Substitutions in a minibinder against a bacterial pyridoxamine 5'-phosphate oxidase N-terminal domain-containing protein

Target sequence: MITQEMKEIINSQLAMVATVDAKGQPNIGPKRSMRLWDDKTFIYNENTDGQTRINIEDNGKIEIAFVDRERLLGYRFVGTAEIQTEGTYYEAAKKWAEGRMGVPKAVGIIHVERIFNLQSGANAGKEIT

Starting binder, 88 residues: SLSEEAKEKVWYMADYGDDLEEILQDLLKNGATPAQIEDKQKLLKEFKKVLKKLKKEGEFASEEEVKEFEEMAKELEKLLEEVKKQNQ

Computed backbone of the complex, before any changes:
């Protein structure tokens, strides 16, 4: 599902994360720890109890965008998210945080369902999946 | 030049600080419980601890960058005190 070209952008660009509350209000912000778990799954370290976590726990709707302004390339990942405070994902998040910052309150897990192109030109906005 | 690992640590700390600031601004607007205040105090203490560690280890790109994060810590303290004051 996630190609090598996508991984290059994912590993080099800041993840912008979009969620929505129960009233339809969007929230968008960066999650610097956003990273691939496997070819269908992202994880991020949840260090606060901010709006991203609140929205995920309410409805699980999420999108993640990575954009390379210099290359005019990008991808948008659409899926569902969940929050865990124990288990294999959470233990990996704690290990990842060692030498970085604190003990995460939780791990956010994003199950990718659809991928869209964000490049300029004729394929702008087209679904890849 | 500064290592990529050092840059990532600093950027991750910045992300944490930005999230905390956003939360404190929301608590100013919407009110805070005692538990929320206590929790955000712990998060601010962690932010300051990591800032001190990264400074000691030389992970910042410049003295100017260190000053920027020290100012962020002071602003976060100010916001937290305002939240406490409004919820007393």
């Amino acid at each position: 599902m996630i190609t090598q070209e996508m991984k290059e952008i994912i590993n080099s660009q800041l993840a912008m994360v979009a969620t929505v509350d129960a009233k339809g209000q969007p929230n968008i912000g960066p999650k610097r720890s956003m990273r691939l778990w496997d070819d269908k799954t992202f994880i991020y370290n949840e260090n606060t109890d901010g709006q991203t976590r609140i929205n995920i726990e309410d409805n699980g709707k999420i999108e993640i965008a990575f954009v390379d302004r210099e290359r005019l390339l990008g991808y948008r990942f659409v899926g569902t998210a969940e929050i865990q405070t124990e288990g294999t994902y959470y233990e990996a998040a704690k290990k990842w945080a060692e030498g970085r910052m604190g003990v995460p309150k939780a791990v956010g897990i994003i199950h990718v369902e659809r991928i869209f192109n964000l490049q300029s030109g004729a394929n702008a906005g087209k679904e890849i999946t | 030049s500064l290592s990529e690992e050092a840059k990532e640590k600093v950027w991750y700390m910045a992300d944490y600080g930005d999230d905390l600031e956003e939360i404190l601004q929301d608590l100013l607007k919407n009110g805070a419980t005692p538990a929320q205040i206590e929790d955000k105090q712990k998060l601010l203490k962690e932010f300051k601890k990591v800032l001190k560690k990264l400074k000691k280890e030389g992970e910042f790109a410049s003295e100017e960058e260190v000053k920027e994060f020290e100012e962020m810590a002071k602003e976060l303290e100010k916001l937290l005190e305002e939240v406490k004051k409004q919820n007393q």

Every structure and outcome here comes from computational prediction, and none was measured in a binding experiment.

Q: In helix 1 of the binder, Y12 lies against target S33, W96, R100 and M101 and hydrogen-bonds to N47. How does Y12F compare with its parent, the starting design?

A: The calculation disfavors it, and the parent stays. The mutant cannot be placed reliably on the target. The missing hydroxyl may matter in this particular sequence, but there are no dependable contacts to confirm that.

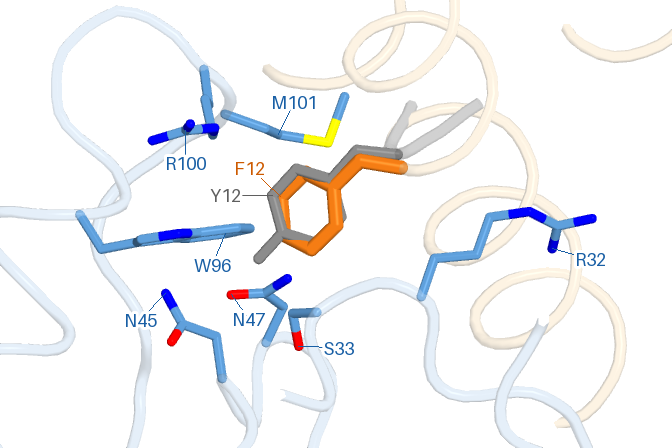
Y12F near target N47, W96, R100 and M101, with the old side chain gray, the new one orange and target residues blue. The close-ups each come from a single predicted structure, whose polar contacts are dashed; a bond that most other predictions lack is treated as absent in the text.

Q: Binder K53, in helix 2, only grazes target G99. What comes of K53F?

A: The calculation has no real preference, so the parent is kept. F53 finds no lasting contact, and binder D15 loses its hydrogen bond to the target's R32 backbone. Position 53 is probably too peripheral for a ring to help.

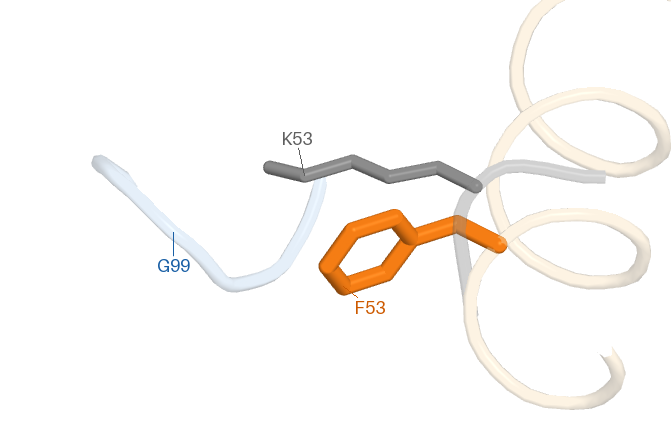
K53F beside target G99.

Q: Binder E46, in helix 2, rests on target G102 and hydrogen-bonds to its backbone. What does reversing the charge with E46R do?

A: It is strongly favored by the calculation and becomes the parent. R46 hydrogen-bonds to the backbone of target M101 and V103 and lies against M101. Arginine's long reach and hydrogen-bond donors likely suit the exposed carbonyls of this loop.

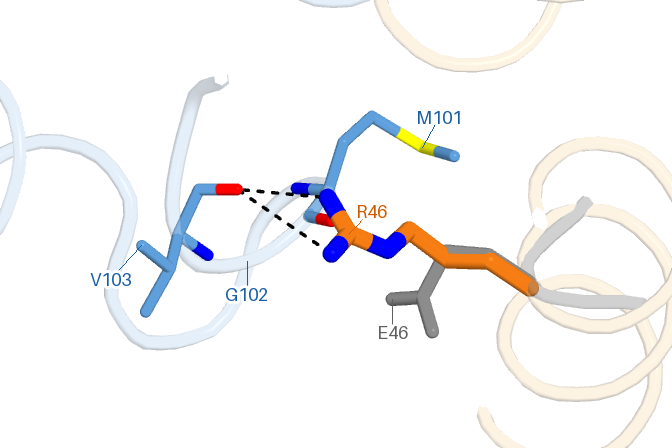
E46R with target M101, G102 and V103.

Q: Binder E22, in helix 1, brushes target N27. How does E22A fare?

A: It is neither favored nor disfavored, and E22 stays. Alanine makes no steady target contact, which suggests that the glancing touch contributes little.

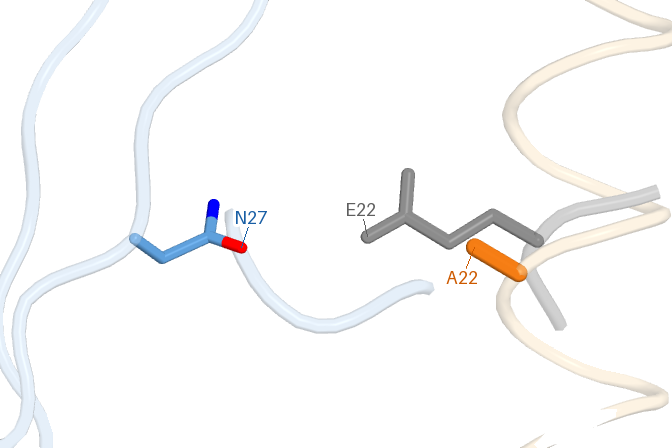
E22A near target N27.

Q: Binder D15, in helix 1, sits against target R32 and hydrogen-bonds to its backbone. What happens with D15V?

A: This mutant is disfavored and set aside. Valine still touches R32, but its side chain cannot form the hydrogen bond, and binder R46 also loses its bond to the target's M101 backbone. These polar losses plausibly account for the result.

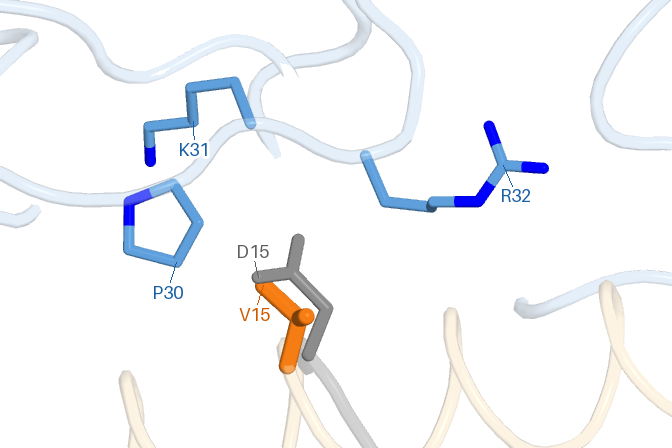
D15V with target P30, K31 and R32.

Q: Binder K9, in helix 1, has only marginal contact with target G99. What is the effect of K9E?

A: The calculation strongly disfavors it, so K9 remains. E9 has no steady partner on the target, and so small a contact change does not explain so large an effect.

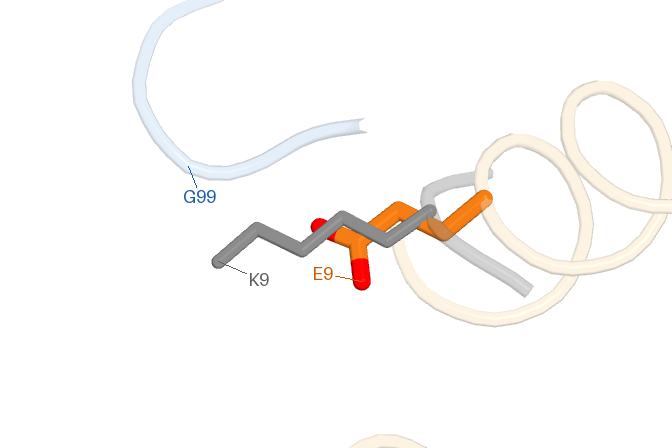
K9E near target G99.

Q: Binder Y16, in helix 1, nestles against target N47, T48 and M101. How does Y16E compare with the parent?

A: It is heavily disfavored and is dropped. E16 hydrogen-bonds to N47 and still touches N47 and M101, but no longer T48. The new bond apparently cannot replace the broad packing surface of an aromatic ring.

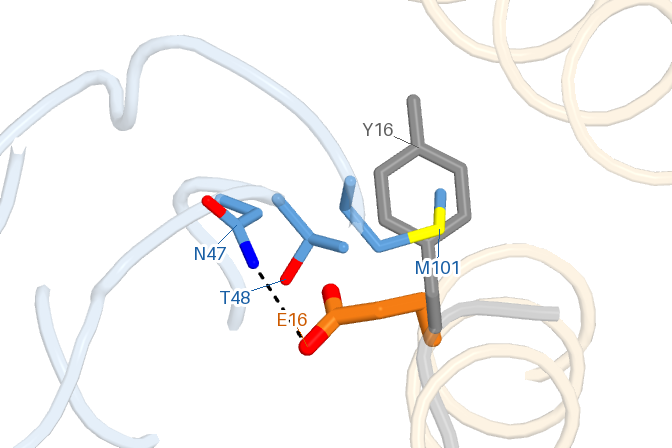
Y16E with target N47, T48 and M101.

Q: Back at binder K9, which skims target G99, what does K9W do?

A: Tryptophan is strongly disfavored too, and the parent stands. W9 gains contact with target R100, so the contacts again offer no explanation. With two very different replacements faring poorly, lysine's charge or its role within the binder may matter.

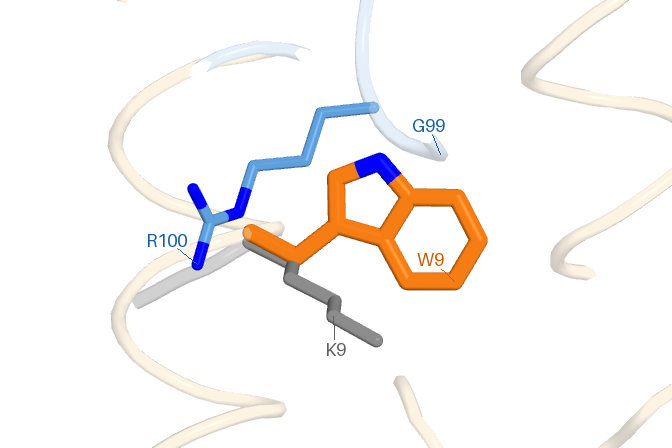
K9W with target G99 and R100.

Q: Binder Y12 contacts target S33, N47, W96, R100 and M101. Binder D19, also in helix 1, forms a salt bridge with target K31 and touches T48, while binder K53 grazes G99. What follows from Y12F, D19P and K53R together?

A: The combination is disfavored by a wide margin and discarded. No trustworthy bound arrangement emerges. Proline could distort the helix and removes the charge that pairs with K31, but Y12F was already disfavored alone, so the blame cannot be assigned.

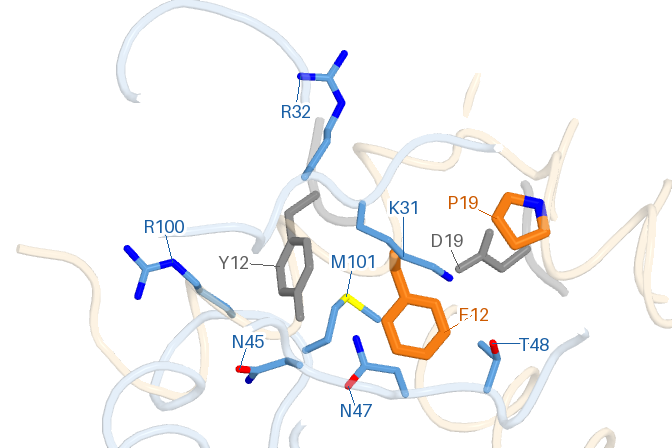
Y12F and D19P, laid onto the parent's pose, near target K31, N47, T48, R100 and M101.

Q: Binder Y12 still lies against target S33, W96, R100 and M101 and bonds to N47. What about Y12E?

A: The calculation favors it, and the new parent carries Y12E and E46R. E12 keeps contact only with W96 and M101. Binder D19 gains a hydrogen bond to target T48, while binder R46 stops packing against M101. A negative charge near target R32 and R100 may help, although no salt bridge from E12 appears in this model.

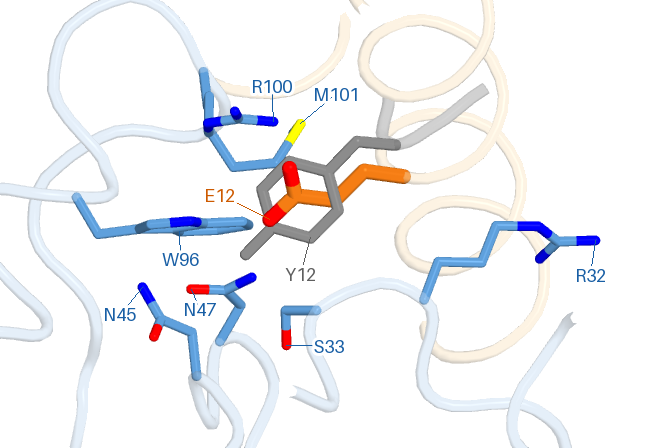
Y12E among target R32, S33, N47, W96, R100 and M101.

Q: Binder A14, in helix 1, has no steady target contact. In helix 2, D39 forms a salt bridge with target K105, and L43 leans on target T48 and K105. How do A14E, D39E and L43Q fare together?

A: They are disfavored, leaving the parent as it is. E14 stays off the target, E39 keeps the salt bridge, and Q43 only brushes N47 and T48. Lost leucine packing is a plausible cause, though this mutant does not isolate it.

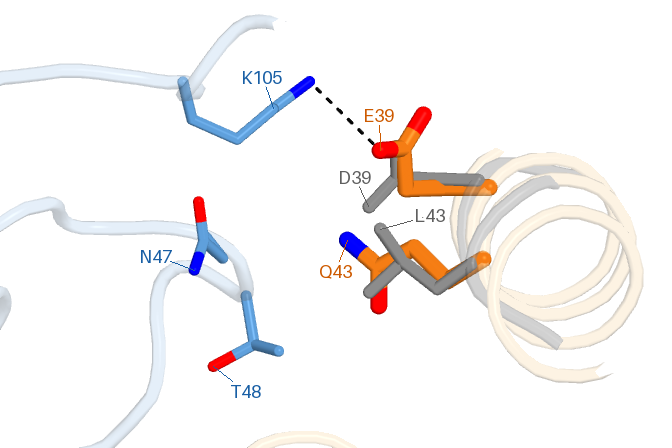
L43Q and D39E with target N47, T48 and K105.

Q: In binder helix 1, W11 touches target R32, and D15 now touches P30 and R32. Binder A61 sits in a loop without steady target contact. What do W11A, D15E and A61E do?

A: This mutant is favored, and all three substitutions pass into the parent. A11 still touches R32, E15 lies along P30, K31 and R32 and hydrogen-bonds to the R32 backbone, and E61 makes no steady contact. Elsewhere, binder E12 loses its packing with W96 and M101, binder M13 leaves M101, and binder D39 comes near the like-charged target D49. Glutamate's longer reach at 15 may outweigh these costs, but the credit belongs to the set.

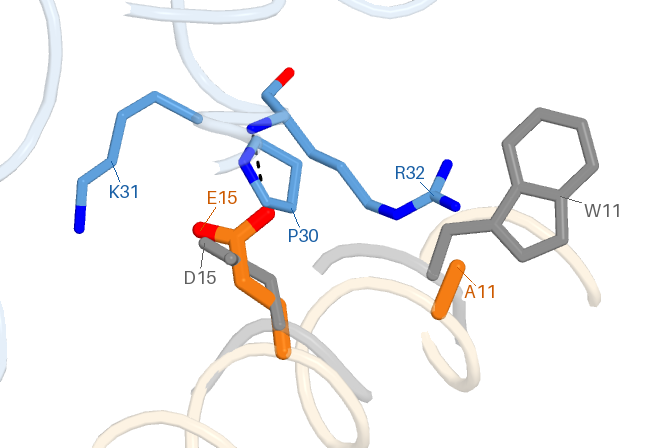
D15E and W11A with target P30, K31 and R32.

Q: Binder D18, in helix 1, has no regular contact with the target. What does D18N change?

A: The calculation rates the two about equally, and D18 is retained. N18 also stays clear of the target, though binder E12 now touches target R100. The charge at 18 seems to matter little.

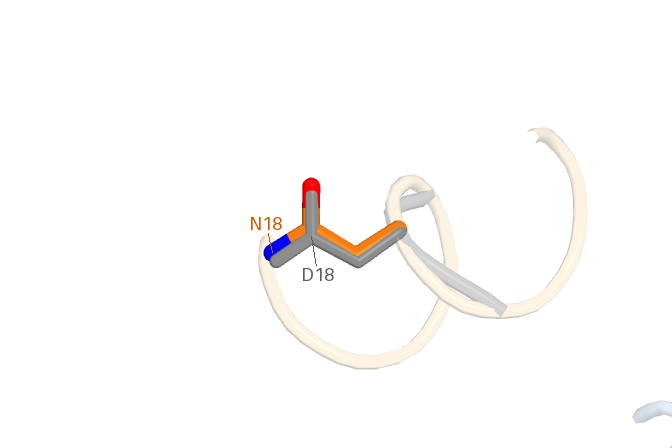
D18N, with no target residue near enough to draw.

Q: Binder N30, further along helix 1, likewise lacks a steady target contact. How does N30E fare?

A: It comes out level with the parent and is not adopted. E30 is probably too remote to contribute. Binder E12 and M13 regain contact with target W96 and M101, respectively, without evident benefit.

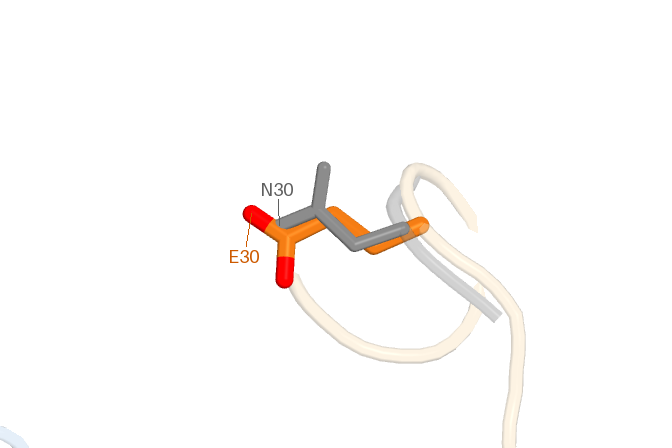
N30E, with no target residue close enough to show.

Q: Binder E15 lies along target P30, K31 and R32 and bonds to the R32 backbone. In helix 2, K40 hydrogen-bonds to the target's T48 backbone and V50 rests on target M101. What results from E15Y, K40T and V50W?

A: The calculation strongly disfavors the trio, and the parent is kept. The mutant's position on the target is uncertain. Lost backbone bonds or crowding by the larger rings could be responsible, but these cannot be separated.

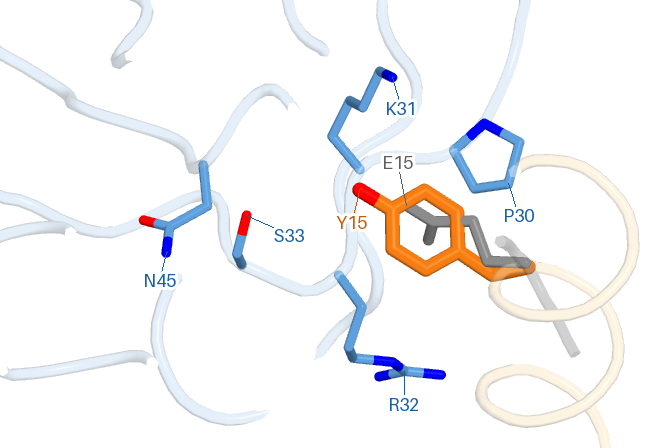
E15Y near target P30, K31, R32, S33 and N45.

Q: Binder Y16 contacts target N47, T48 and M101. What happens when Y16F removes its hydroxyl?

A: The outcome is essentially unchanged, and Y16 stays. F16 keeps the same partners. Set beside Y16E, this suggests that the ring matters and the hydroxyl is dispensable.

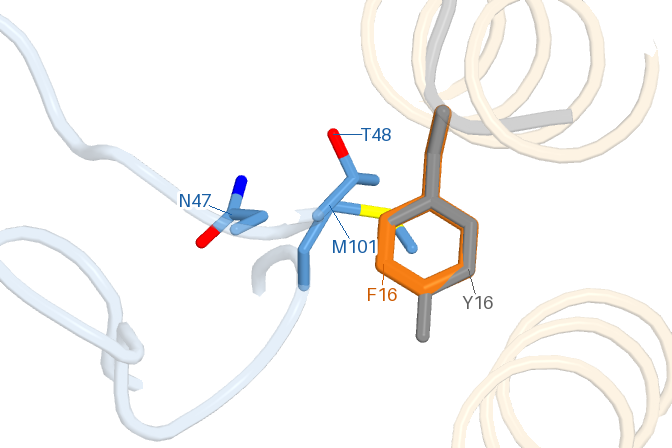
Y16F with target N47, T48 and M101.

Q: In binder helix 1, E8 grazes target R100, E15 holds the target's P30 to R32 stretch, and I23 sits on target T48 and G50. How do E8D, E15D and I23F compare with the parent?

A: Together they are strongly disfavored and are not carried forward. D8 gains a salt bridge with R100, D15 keeps the R32 backbone bond but loses K31, and F23 keeps G50 but loses T48. Binder E12 and M13 regain packing, and binder D39 is no longer close to target D49. The losses at K31 and T48 may outweigh these gains, though no single substitution can be blamed.

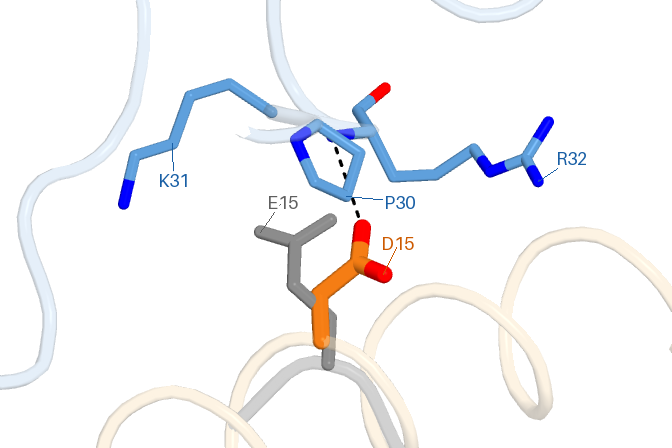
E15D with target P30, K31 and R32.

Q: In the current parent, binder E12 forms a salt bridge with target R100. What does E12F do?

A: The calculation favors neither, so E12 remains. F12 trades the salt bridge for packing against target R32, S33, W96, R100 and M101, apparently an even exchange. Phenylalanine was disfavored against tyrosine in the starting design, so its effect may depend on the surrounding sequence.

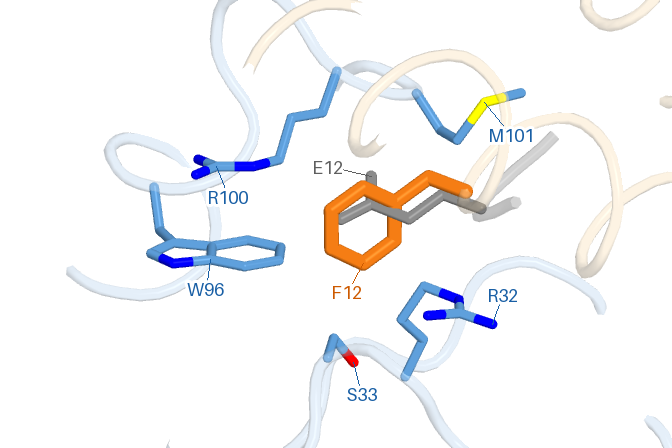
E12F with target R32, S33, W96, R100 and M101.

The best design carries W11A, Y12E, D15E, E46R and A61E. It is strongly favored over the start, and its interface is predicted with confidence.

Final binder sequence: SLSEEAKEKVAEMAEYGDDLEEILQDLLKNGATPAQIEDKQKLLKRFKKVLKKLKKEGEFESEEEVKEFEEMAKELEKLLEEVKKQNQ

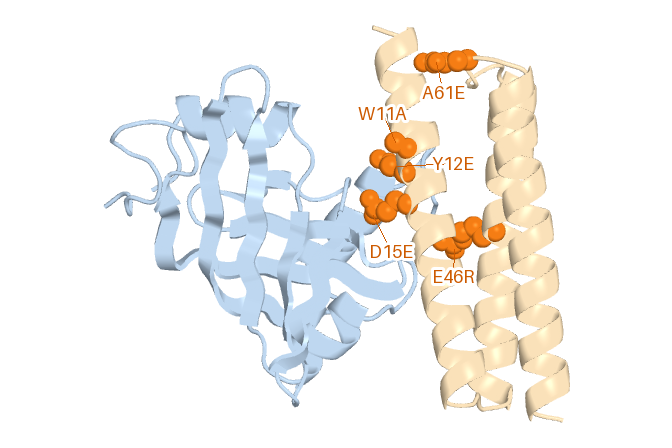
The final complex, with the target pale blue, the binder pale orange and the side chains that differ from the start as orange spheres.

The predictions favor a binder whose helices 1 and 2 engage the target's loops through backbone hydrogen bonds and close packing. The clearest single gain is arginine at binder position 46, which reaches the backbone of target M101 and V103. Helix 1 does well with acidic side chains facing basic target residues: E12 by R100, E15 along P30 to R32, and D19 by K31. Position 12 also accepts phenylalanine in the final sequence, and E15 was favored only together with A11 and E61. Position 16 appears to need an aromatic ring against target N47, T48 and M101.

Binder I23, L43 and V50 supply aliphatic packing, D39 pairs with target K105, and K40 bonds to the target's T48 backbone, although these positions, like 19, were changed only in combinations. The predictions argue against glutamate or tryptophan in place of K9, valine at 15 and glutamate at 16. Less directly, they also argue against proline within helix 1, a polar residue at 43 and bulky rings at 15, 23 or 50.